# Side-chain changes in an antibody Fv against ZraR

The target was the transcriptional regulatory protein ZraR from the Burkholderia cepacia complex: MRSLGGEAREFASGPAFLASDVVSRTGCLICDLQMPEMDGLEVLAEMEARSLHIPTLLVTAFVSARASERVRASTALCLLEKPIDAQELEGWLARALGYG

The starting Fv, numbered sequentially along each chain: VH: QVQLVQSGAEVKKPGASVKVSCKASGYTFTNYFIVWVRQAPGQGLEWMGDLVLRSGAAFYSENFKGRVTMTRDTSTSTVYMELSSLRSEDTAVYYCARLLQLGFAFDHWGQGTLVTVSS VL: DIQMTQSPSSLSASVGDRVTITCQASQDIRSRLSWYQQKPGKAPKLLIYYADRLADGVPSRFSGSGSGQDYTLTISSLQPEDFATYYCLQSYGLSFTFGQGTKLEIK

Predicted structure:
């Protein structure tokens, strides 16, 4: 899980990010769909409950029909397959951060 | 149940602007991107840009940057595309479509809006 | 921009034929490719996404395959309603690009 704003920060879990001092200044979140304790969709739901509208790129080891359906019902910007490709990431970050 | 309904056909003179609307229904509007695609008569499809509906952030094709503006009104679930400094080459059918968050395909399309530019 | 080259530009076929249409990307697009069908006067319709996944409501005679730079749309047994123009789209790069289209005509 990686938070992007003025700098990049890394977190081992959803709860660690949500409790951190960077939550209020995160411009884009890159988050695993499947994580221990709190999955990527639970992080999105918690952010929505706090009125935090952080553009979020979900990532997964496998792009499956089940993952597709879960993401379509969420506020996630997109779902990317790991390992994250730098060229594809640049395109989605440009859209997430509002420069184009 | 997903529907994208576009505004009616327009006839414009060179140098004018056109603003096409696209009203979405049957899904959570702000969860998706909307893309704009055009098709000149007898020609293929050309992506013009896309809009993040939650933030209003737009990303434009280089071929249209400087002439195109994409906006939305979340209260009416409506997206707009405005193309300025029209030329005869801009005569085309303009489509809105919904971008999937996975696979990034365009799964639902508006019916299209014919814009004719003639002197 | 990533260029998408479709082959053939047009073809004639009979009902019941097996038809293949190809798209070649100018670089690896990691299966971020979709296929669309368009009939005259109508909006395009999504057939295949993520190179090989059938969209909801699309008949199983349509299938997609390929990876890297080379992708194929197959219609296993052509039906009268399949005469249309077909487009591929890459959605990998910063810009999204369509192939030039393949017109499938009745023989």
């Amino acid at each position: 899980m990686r938070s992007l704003g003025g700098e990049a920060r890394e977190f081992a879990s959803g709860p660690a990010f949500l409790a951190s001092d960077v939550v209020s200044r995160t411009g884009c979140l890159i988050c695993d769909l499947q994580m221990p304790e709190m999955d990527g969709l639970e992080v999105l739901a918690e952010m929505e409950a706090r009125s935090l509208h952080i553009p979020t790129l979900l990532v997964t080891a496998f792009v499956s029909a089940r993952a597709s359906e879960r993401v379509r019902a969420s506020t996630a910007l997109c779902l990317l397959e790991k390992p994250i490709d730098a060229q594809e990431l640049e395109g989605w970050l440009a859209r997430a951060l509002g420069y184009g | 149940q997903v529907q994208l309904v576009q505004s009616g056909a327009e006839v414009k003179k060179p140098g004018a602007s056109v603003k096409v609307s696209c009203k979405a229904s049957g899904y959570t509007f702000t969860n998706y991107f909307i893309v704009w695609v055009r098709q000149a008569p007898g020609q293929g499809l050309e992506w013009m840009g896309d809009l993040v509906l939650r933030s209003g952030a737009a990303f434009y094709s280089e071929n249209f940057k400087g002439r195109v503006t994409m906006t939305r009104d979340t209260s009416t679930s409506t997206v707009y595309m405005e193309l300025s400094s029209l030329r005869s080459e801009d005569t085309a059918v303009y489509y809105c479509a919904r971008l999937l968050q996975l696979g990034f395909a365009f799964d639902h399309w508006g019916q299209g809006t014919l814009v004719t530019v003639s002197s | 921009d990533i260029q998408m080259t479709q082959s053939p530009s047009s073809l004639s076929a009979s009902v019941g034929d097996r038809v293949t249409i190809t798209c070649q990307a100018s670089q690896d697009i990691r299966s971020r490719l979709s296929w669309y069908q368009q009939k005259p006067g109508k909006a395009p319709k999504l057939l295949i996404y993520y190179a090989d996944r059938l969209a909801d409501g699309v008949p199983s005679r349509f299938s997609g395959s390929g990876s890297g730079q080379d992708y194929t749309l197959t219609i296993s047994s052509l039906q009268p309603e399949d005469f249309a123009t077909y487009y591929c789209l890459q959605s990998y790069g910063l810009s999204f690009t369509f192939g030039q289209g393949t017109k499938l005509e009745i023989k």

Nothing here was measured; every structure and outcome is a prediction.

## VH F33Y/D50Q

This pair was predicted to impair binding. VH Y33 still lay against target L77 and W92 but left R95, while VH Q50 touched R95 without the aspartate's salt bridge. Losing both interactions with that arginine probably explained the result.

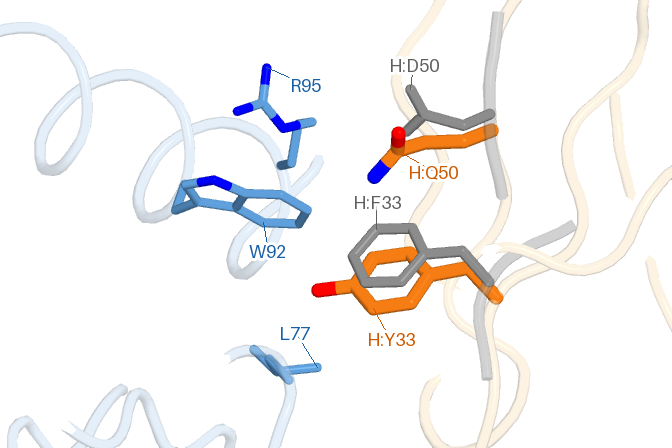
VH F33Y/D50Q near target L77, W92 and R95, with old side chains gray, new ones orange and target residues blue. Throughout, dashed lines are the polar contacts of just the one model drawn; some don't hold up in repeat predictions, and the text doesn't count them.

## VL R30Y/R32Q

These changes were expected to hurt badly, and no reliable complex emerged. VL R30 had hydrogen-bonded to the target's P83 backbone and touched D85, and VL R32 had paired with E88. Removing two positive charges beside an acidic patch was a plausible cause.

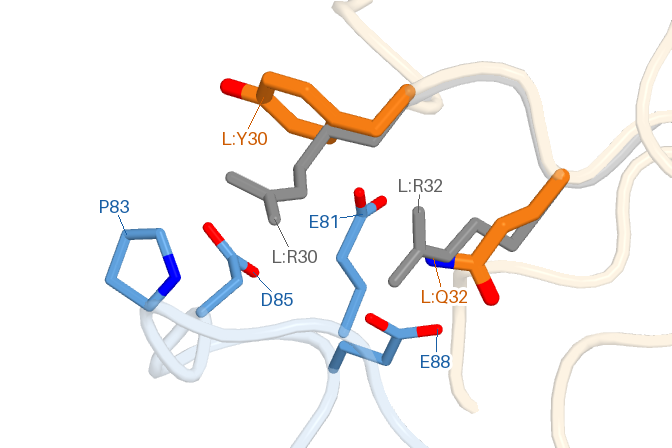
VL R30Y/R32Q laid onto the earlier pose, with target E81, P83, D85 and E88.

## VH R54Y and VL Y92K

The candidate was predicted to be tolerated, without displacing the incumbent. VH Y54 traded a salt bridge to target E48 for packing and a hydrogen bond with H53. VL K92 replaced tyrosine's hydrogen bond to target D85 with a salt bridge. Gains and losses may have cancelled.

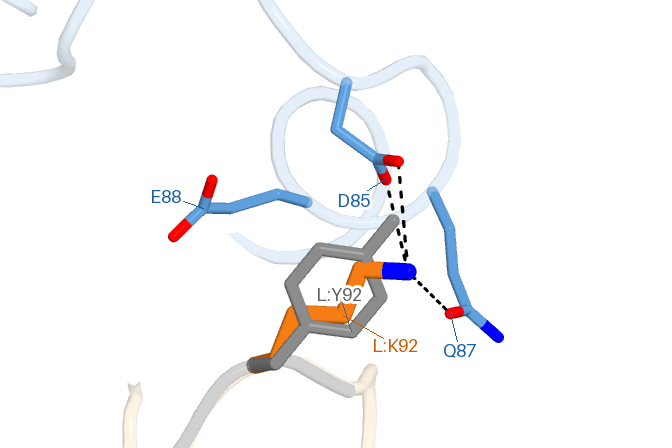
VL Y92K beside target D85, Q87 and E88.

## VH L102F and VL R30Y

A severe impairment of binding was predicted, with no dependable docking position. VH L102 had nestled against target V63, S68 and L79, where a rigid ring may have been too bulky. The accompanying loss of VL R30 prevented assigning blame.

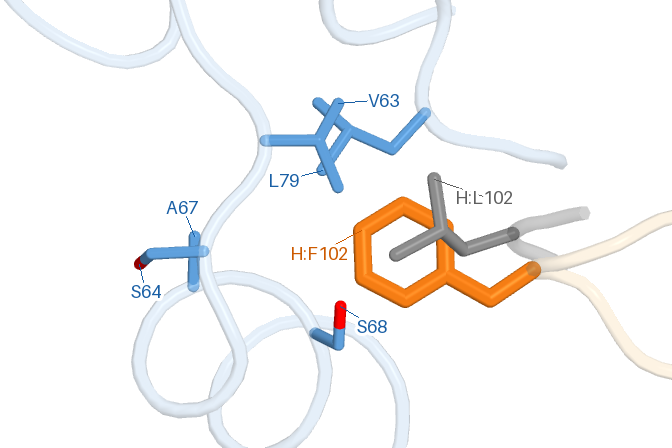
VH L102F with target V63, S64, A67, S68 and L79.

## VH N31H and VL A55E

Together these were predicted to improve binding, and the candidate became the incumbent. VH H31 exchanged a hydrogen bond to the target's S74 backbone for packing on T75. VL position 55, previously without a steady contact, gained a salt bridge to target R72. That charge pair was an appealing explanation, though it was never tested alone.

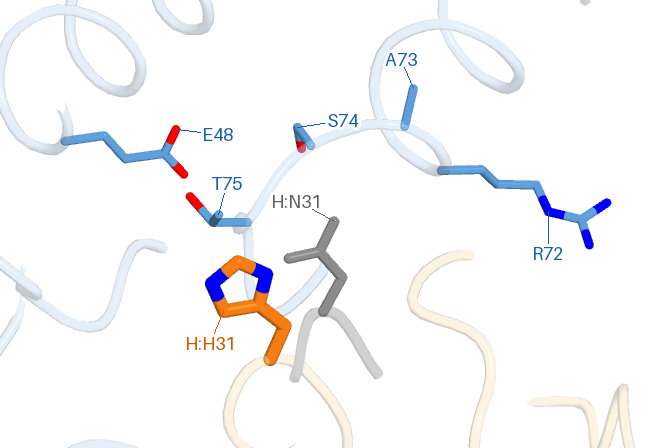
VH N31H with target E48, R72, A73, S74 and T75.

## VH Y32D/V52D

The two aspartates were predicted to be very damaging. VH Y32 had hydrogen-bonded to the target's R72 backbone, and VH V52 had rested on R95. Both replacements ended up grazing target L77 without forming salt bridges. Carboxylates beside that nonpolar side chain probably shed water with little compensation.

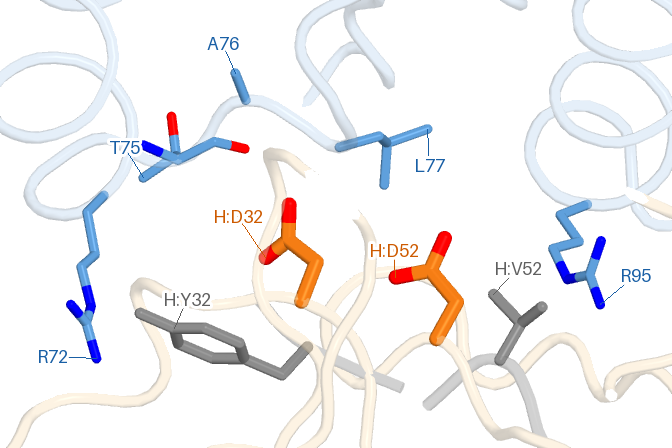
VH Y32D/V52D with target R72, T75, A76, L77 and R95.

## VH L100I/L102I

This subtle reshaping of CDR-H3 was expected to help, and both changes were carried forward. VH I100 stayed against target R72. VH I102 kept target S68 and L79 but swapped V63 for V71 and R72, while neighbouring VH Q101 gained packing on V71 and C78. Branching closer to the backbone apparently seated the loop better at the same side-chain size.

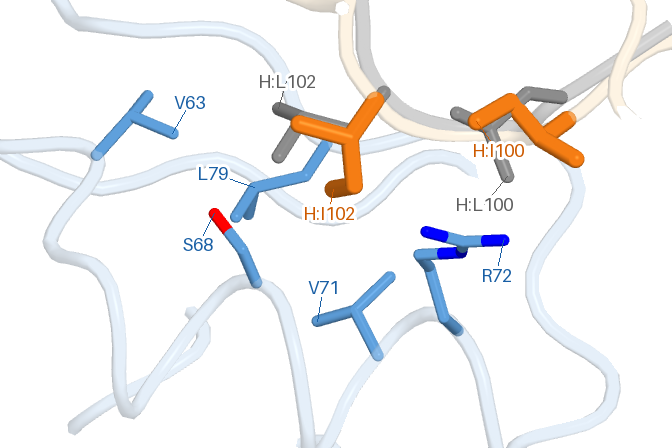
VH L100I/L102I against target V63, S68, V71, R72 and L79.

## VH Y32E/A58H/F59W and VL Y92E

This combination was predicted to impair binding drastically, leaving no trustworthy pose. It removed VH Y32's hydrogen bond, enlarged the residues facing the target's C-terminus, and put a glutamate where VL Y92 had met target D85 and E88. Charge repulsion and crowding were both plausible.

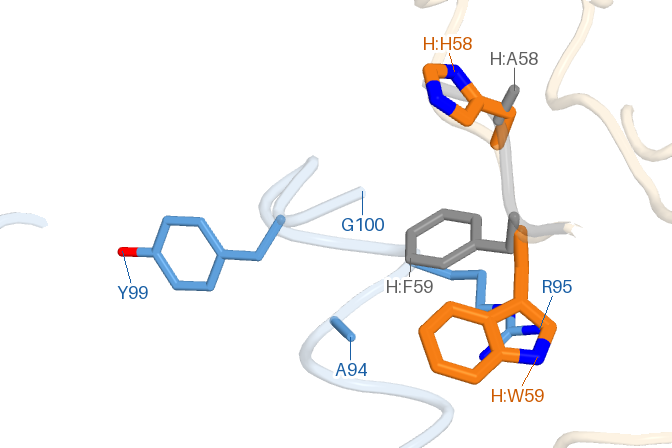
VH A58H/F59W laid onto the earlier pose, with target A94, R95, Y99 and G100.

## VH F59L/F104Q and VL R30M/R32K

These changes were expected to hurt. VH F59 had spanned target A94, R95, Y99 and G100, whereas leucine reached only R95. VH Q104 kept target W92 but lost C78 and L80. VL M30 made no lasting contact, and VL K32 bridged to target E88 but not E81. Packing and charge pairing thus thinned together.

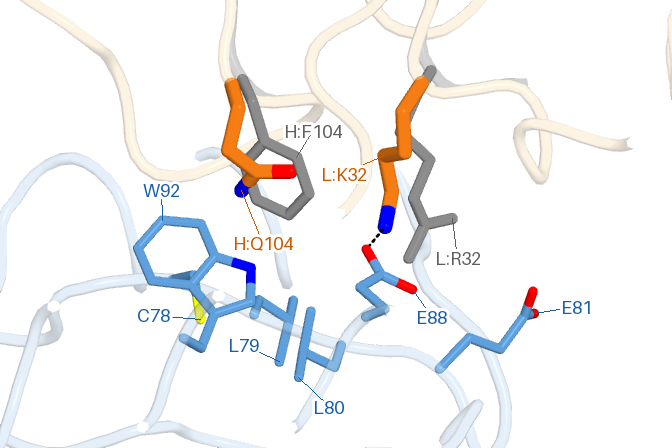
VH F104Q and VL R32K with target C78, L79, L80, E81, E88 and W92.

## VH Q101R and VL L94Y

The pair was predicted to be highly damaging. VH R101 retained glutamine's hydrogen bonds to the target backbone and added one to R72, while VL Y94 moved off target W92 toward E90, G91 and A94. The contacts did not explain so large a drop, though confining a positive charge near target R72 may have been costly.

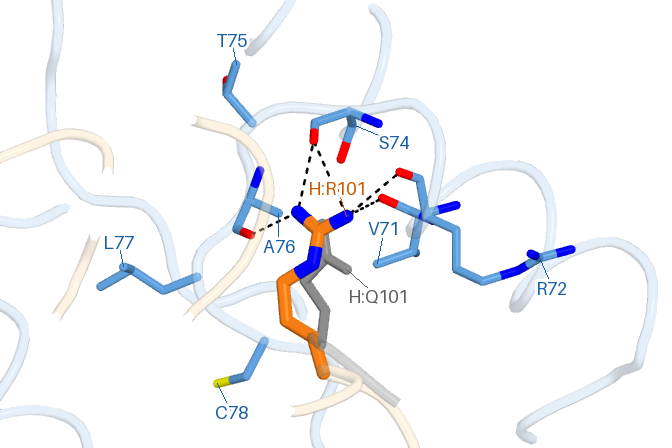
VH Q101R with target V71, R72, S74, T75, A76, L77 and C78.

## VH Y32F and VL Y92I

Replacing both tyrosines was predicted to impair binding. Without a hydroxyl, VH F32 lost the hydrogen bond to the target's R72 backbone. VL I92 kept only target E88, giving up D85 and Q87. Wholly nonpolar side chains seemed a poor match for these polar partners.

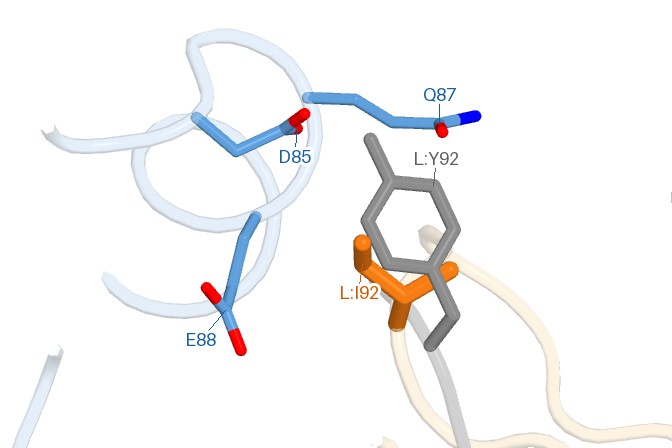
VL Y92I beside target D85, Q87 and E88.

## VL R32Q/Y49H

This candidate was predicted to be damaging. VL Q32 offered a hydrogen bond to target E88 in place of salt bridges to E81 and E88. The smaller VL H49 scarcely reached target R72, on which tyrosine had rested. Either loss could have been responsible.

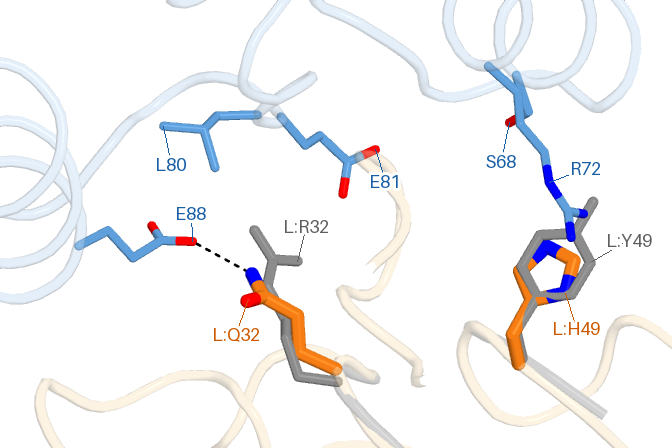
VL R32Q/Y49H with target S68, R72, L80, E81 and E88.

## VH S55N and VL R53L/Y92H/F96A

The set was predicted to be advantageous and became the incumbent. VH N55 formed a hydrogen bond to the target's R95 backbone, where serine had made no steady contact. VL L53 gave up hydrogen bonds to target V63, S64 and S68 to lean on A65, and VL Y49 took over bonding to S68. VL H92 only brushed target D85 and E88, while VL position 96 lacked a steady contact before and after.

No single change could be credited, but the result suggested that VL R53's and Y92's hydrogen bonds were dispensable in this setting.

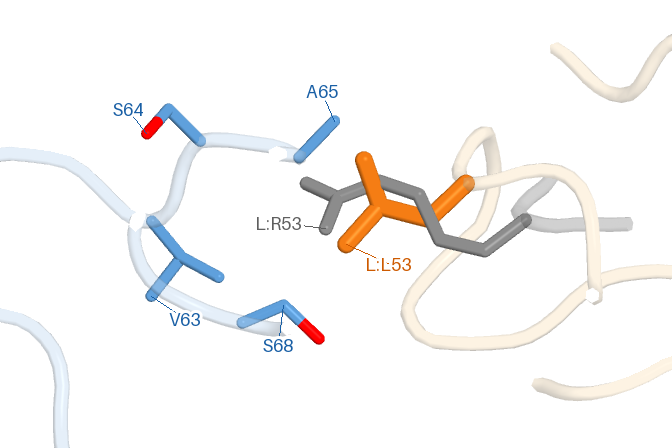
VL R53L with target V63, S64, A65 and S68.

## VL G93Q/L94F

These larger side chains were expected to neither help nor hurt, so the incumbent stayed. VL Q93 added hydrogen bonds to target D85 and Q87. VL F94 kept leucine's contacts with target G91, W92 and R95 and also reached E88. The contacts did not reveal why this brought no benefit.

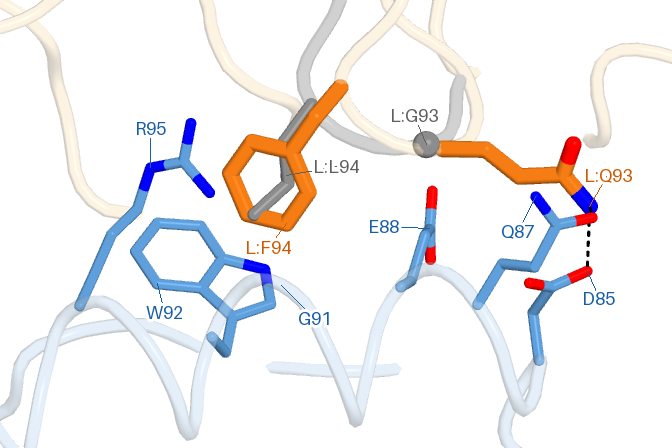
VL G93Q/L94F with target D85, Q87, E88, G91, W92 and R95.

## VH F59I and VL R30W

Binding was predicted to suffer from this pair. Like leucine earlier, VH I59 touched only target R95, suggesting that phenylalanine's flat ring was needed to cover the C-terminus. VL W30 lost the hydrogen bond to the target's P83 backbone and found no replacement.

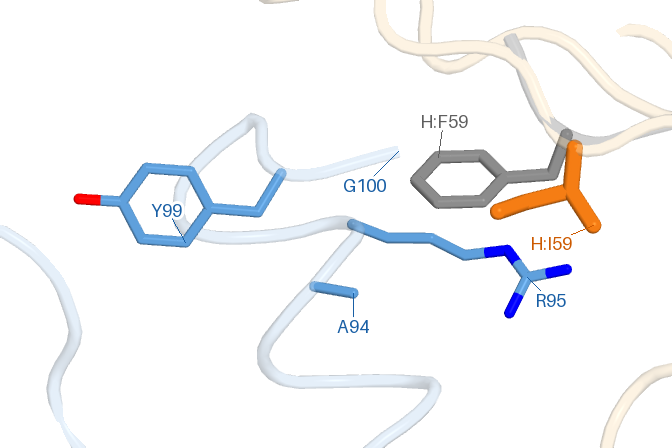
VH F59I with target A94, R95, Y99 and G100.

## VL R30Y/Y50G

The changes were predicted to be tolerated but were not kept. VL Y30 packed on target P83 instead of hydrogen-bonding to it, and VL G50 lost tyrosine's contacts with target V63 and E81. VL R30Y was therefore not inherently ruinous. Its earlier poor showings probably depended on the accompanying changes or the background.

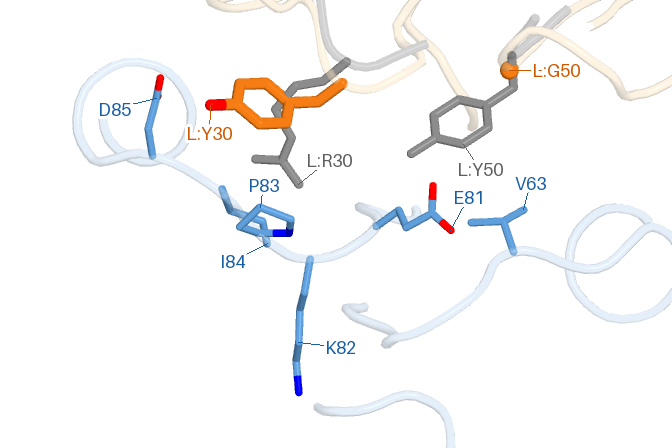
VL R30Y/Y50G with target V63, E81, K82, P83, I84 and D85.

## VH Y32W and VL S91T

No appreciable effect on binding was predicted, and the incumbent remained. VH Y32 was by now only skimming target R72; tryptophan hydrogen-bonded to the target's T75 backbone and lay against L77. VL T91, like serine, hardly met target E88. An aromatic hydrogen-bond donor seemed acceptable at VH position 32.

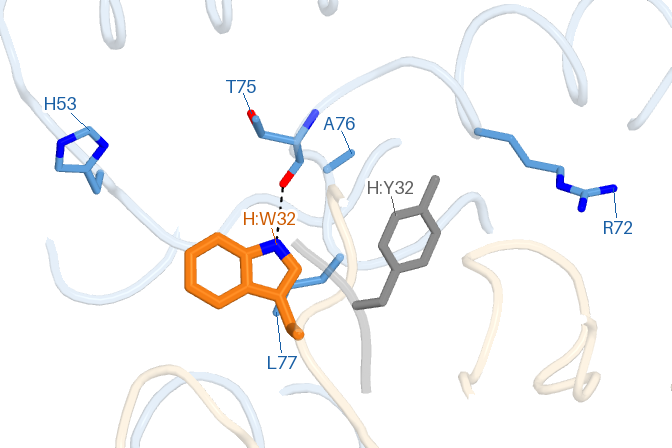
VH Y32W with target H53, R72, T75, A76 and L77.

## The resulting design and ZraR's preferences

The best design carried VH N31H/S55N/L100I/L102I and VL R53L/A55E/Y92H/F96A. It had a confidently modelled interface and was predicted to bind far better than the starting Fv.

Its sequence: VH: QVQLVQSGAEVKKPGASVKVSCKASGYTFTHYFIVWVRQAPGQGLEWMGDLVLRNGAAFYSENFKGRVTMTRDTSTSTVYMELSSLRSEDTAVYYCARLIQIGFAFDHWGQGTLVTVSS VL: DIQMTQSPSSLSASVGDRVTITCQASQDIRSRLSWYQQKPGKAPKLLIYYADLLEDGVPSRFSGSGSGQDYTLTISSLQPEDFATYYCLQSHGLSATFGQGTKLEIK

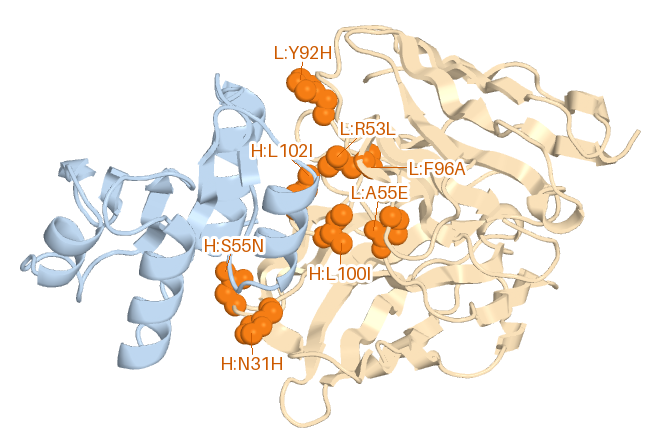
The whole final complex, with the target pale blue, the binder pale orange and side chains that differ from the start as orange spheres.

The predictions favored a central CDR-H3 with glutamine at VH 101, hydrogen-bonding to the target backbone from V71 to L79, flanked by isoleucines against target S68, V71, R72 and L79. They also favored phenylalanines at VH 33 and 104 against target W92, and at VH 59 across the target's C-terminus.

Around this core, the preferred charges were complementary: VH D50 for target R95, VL E55 for R72, and VL R32 for E88. VL Y49 supplied further packing and hydrogen bonding at target R72, and VH N55 reached the R95 backbone. VL positions 30, 50 and 92 were more forgiving in some combinations.

The predictions argued against acids at VH 32 and 52 or VL 92, aliphatic replacements for VH F59, a ring at VH 102, arginine at VH 101, and neutralizing VH D50 or VL R32. Since changes always came in groups, these preferences remain inferences, and extra contacts alone did not reliably improve predicted binding.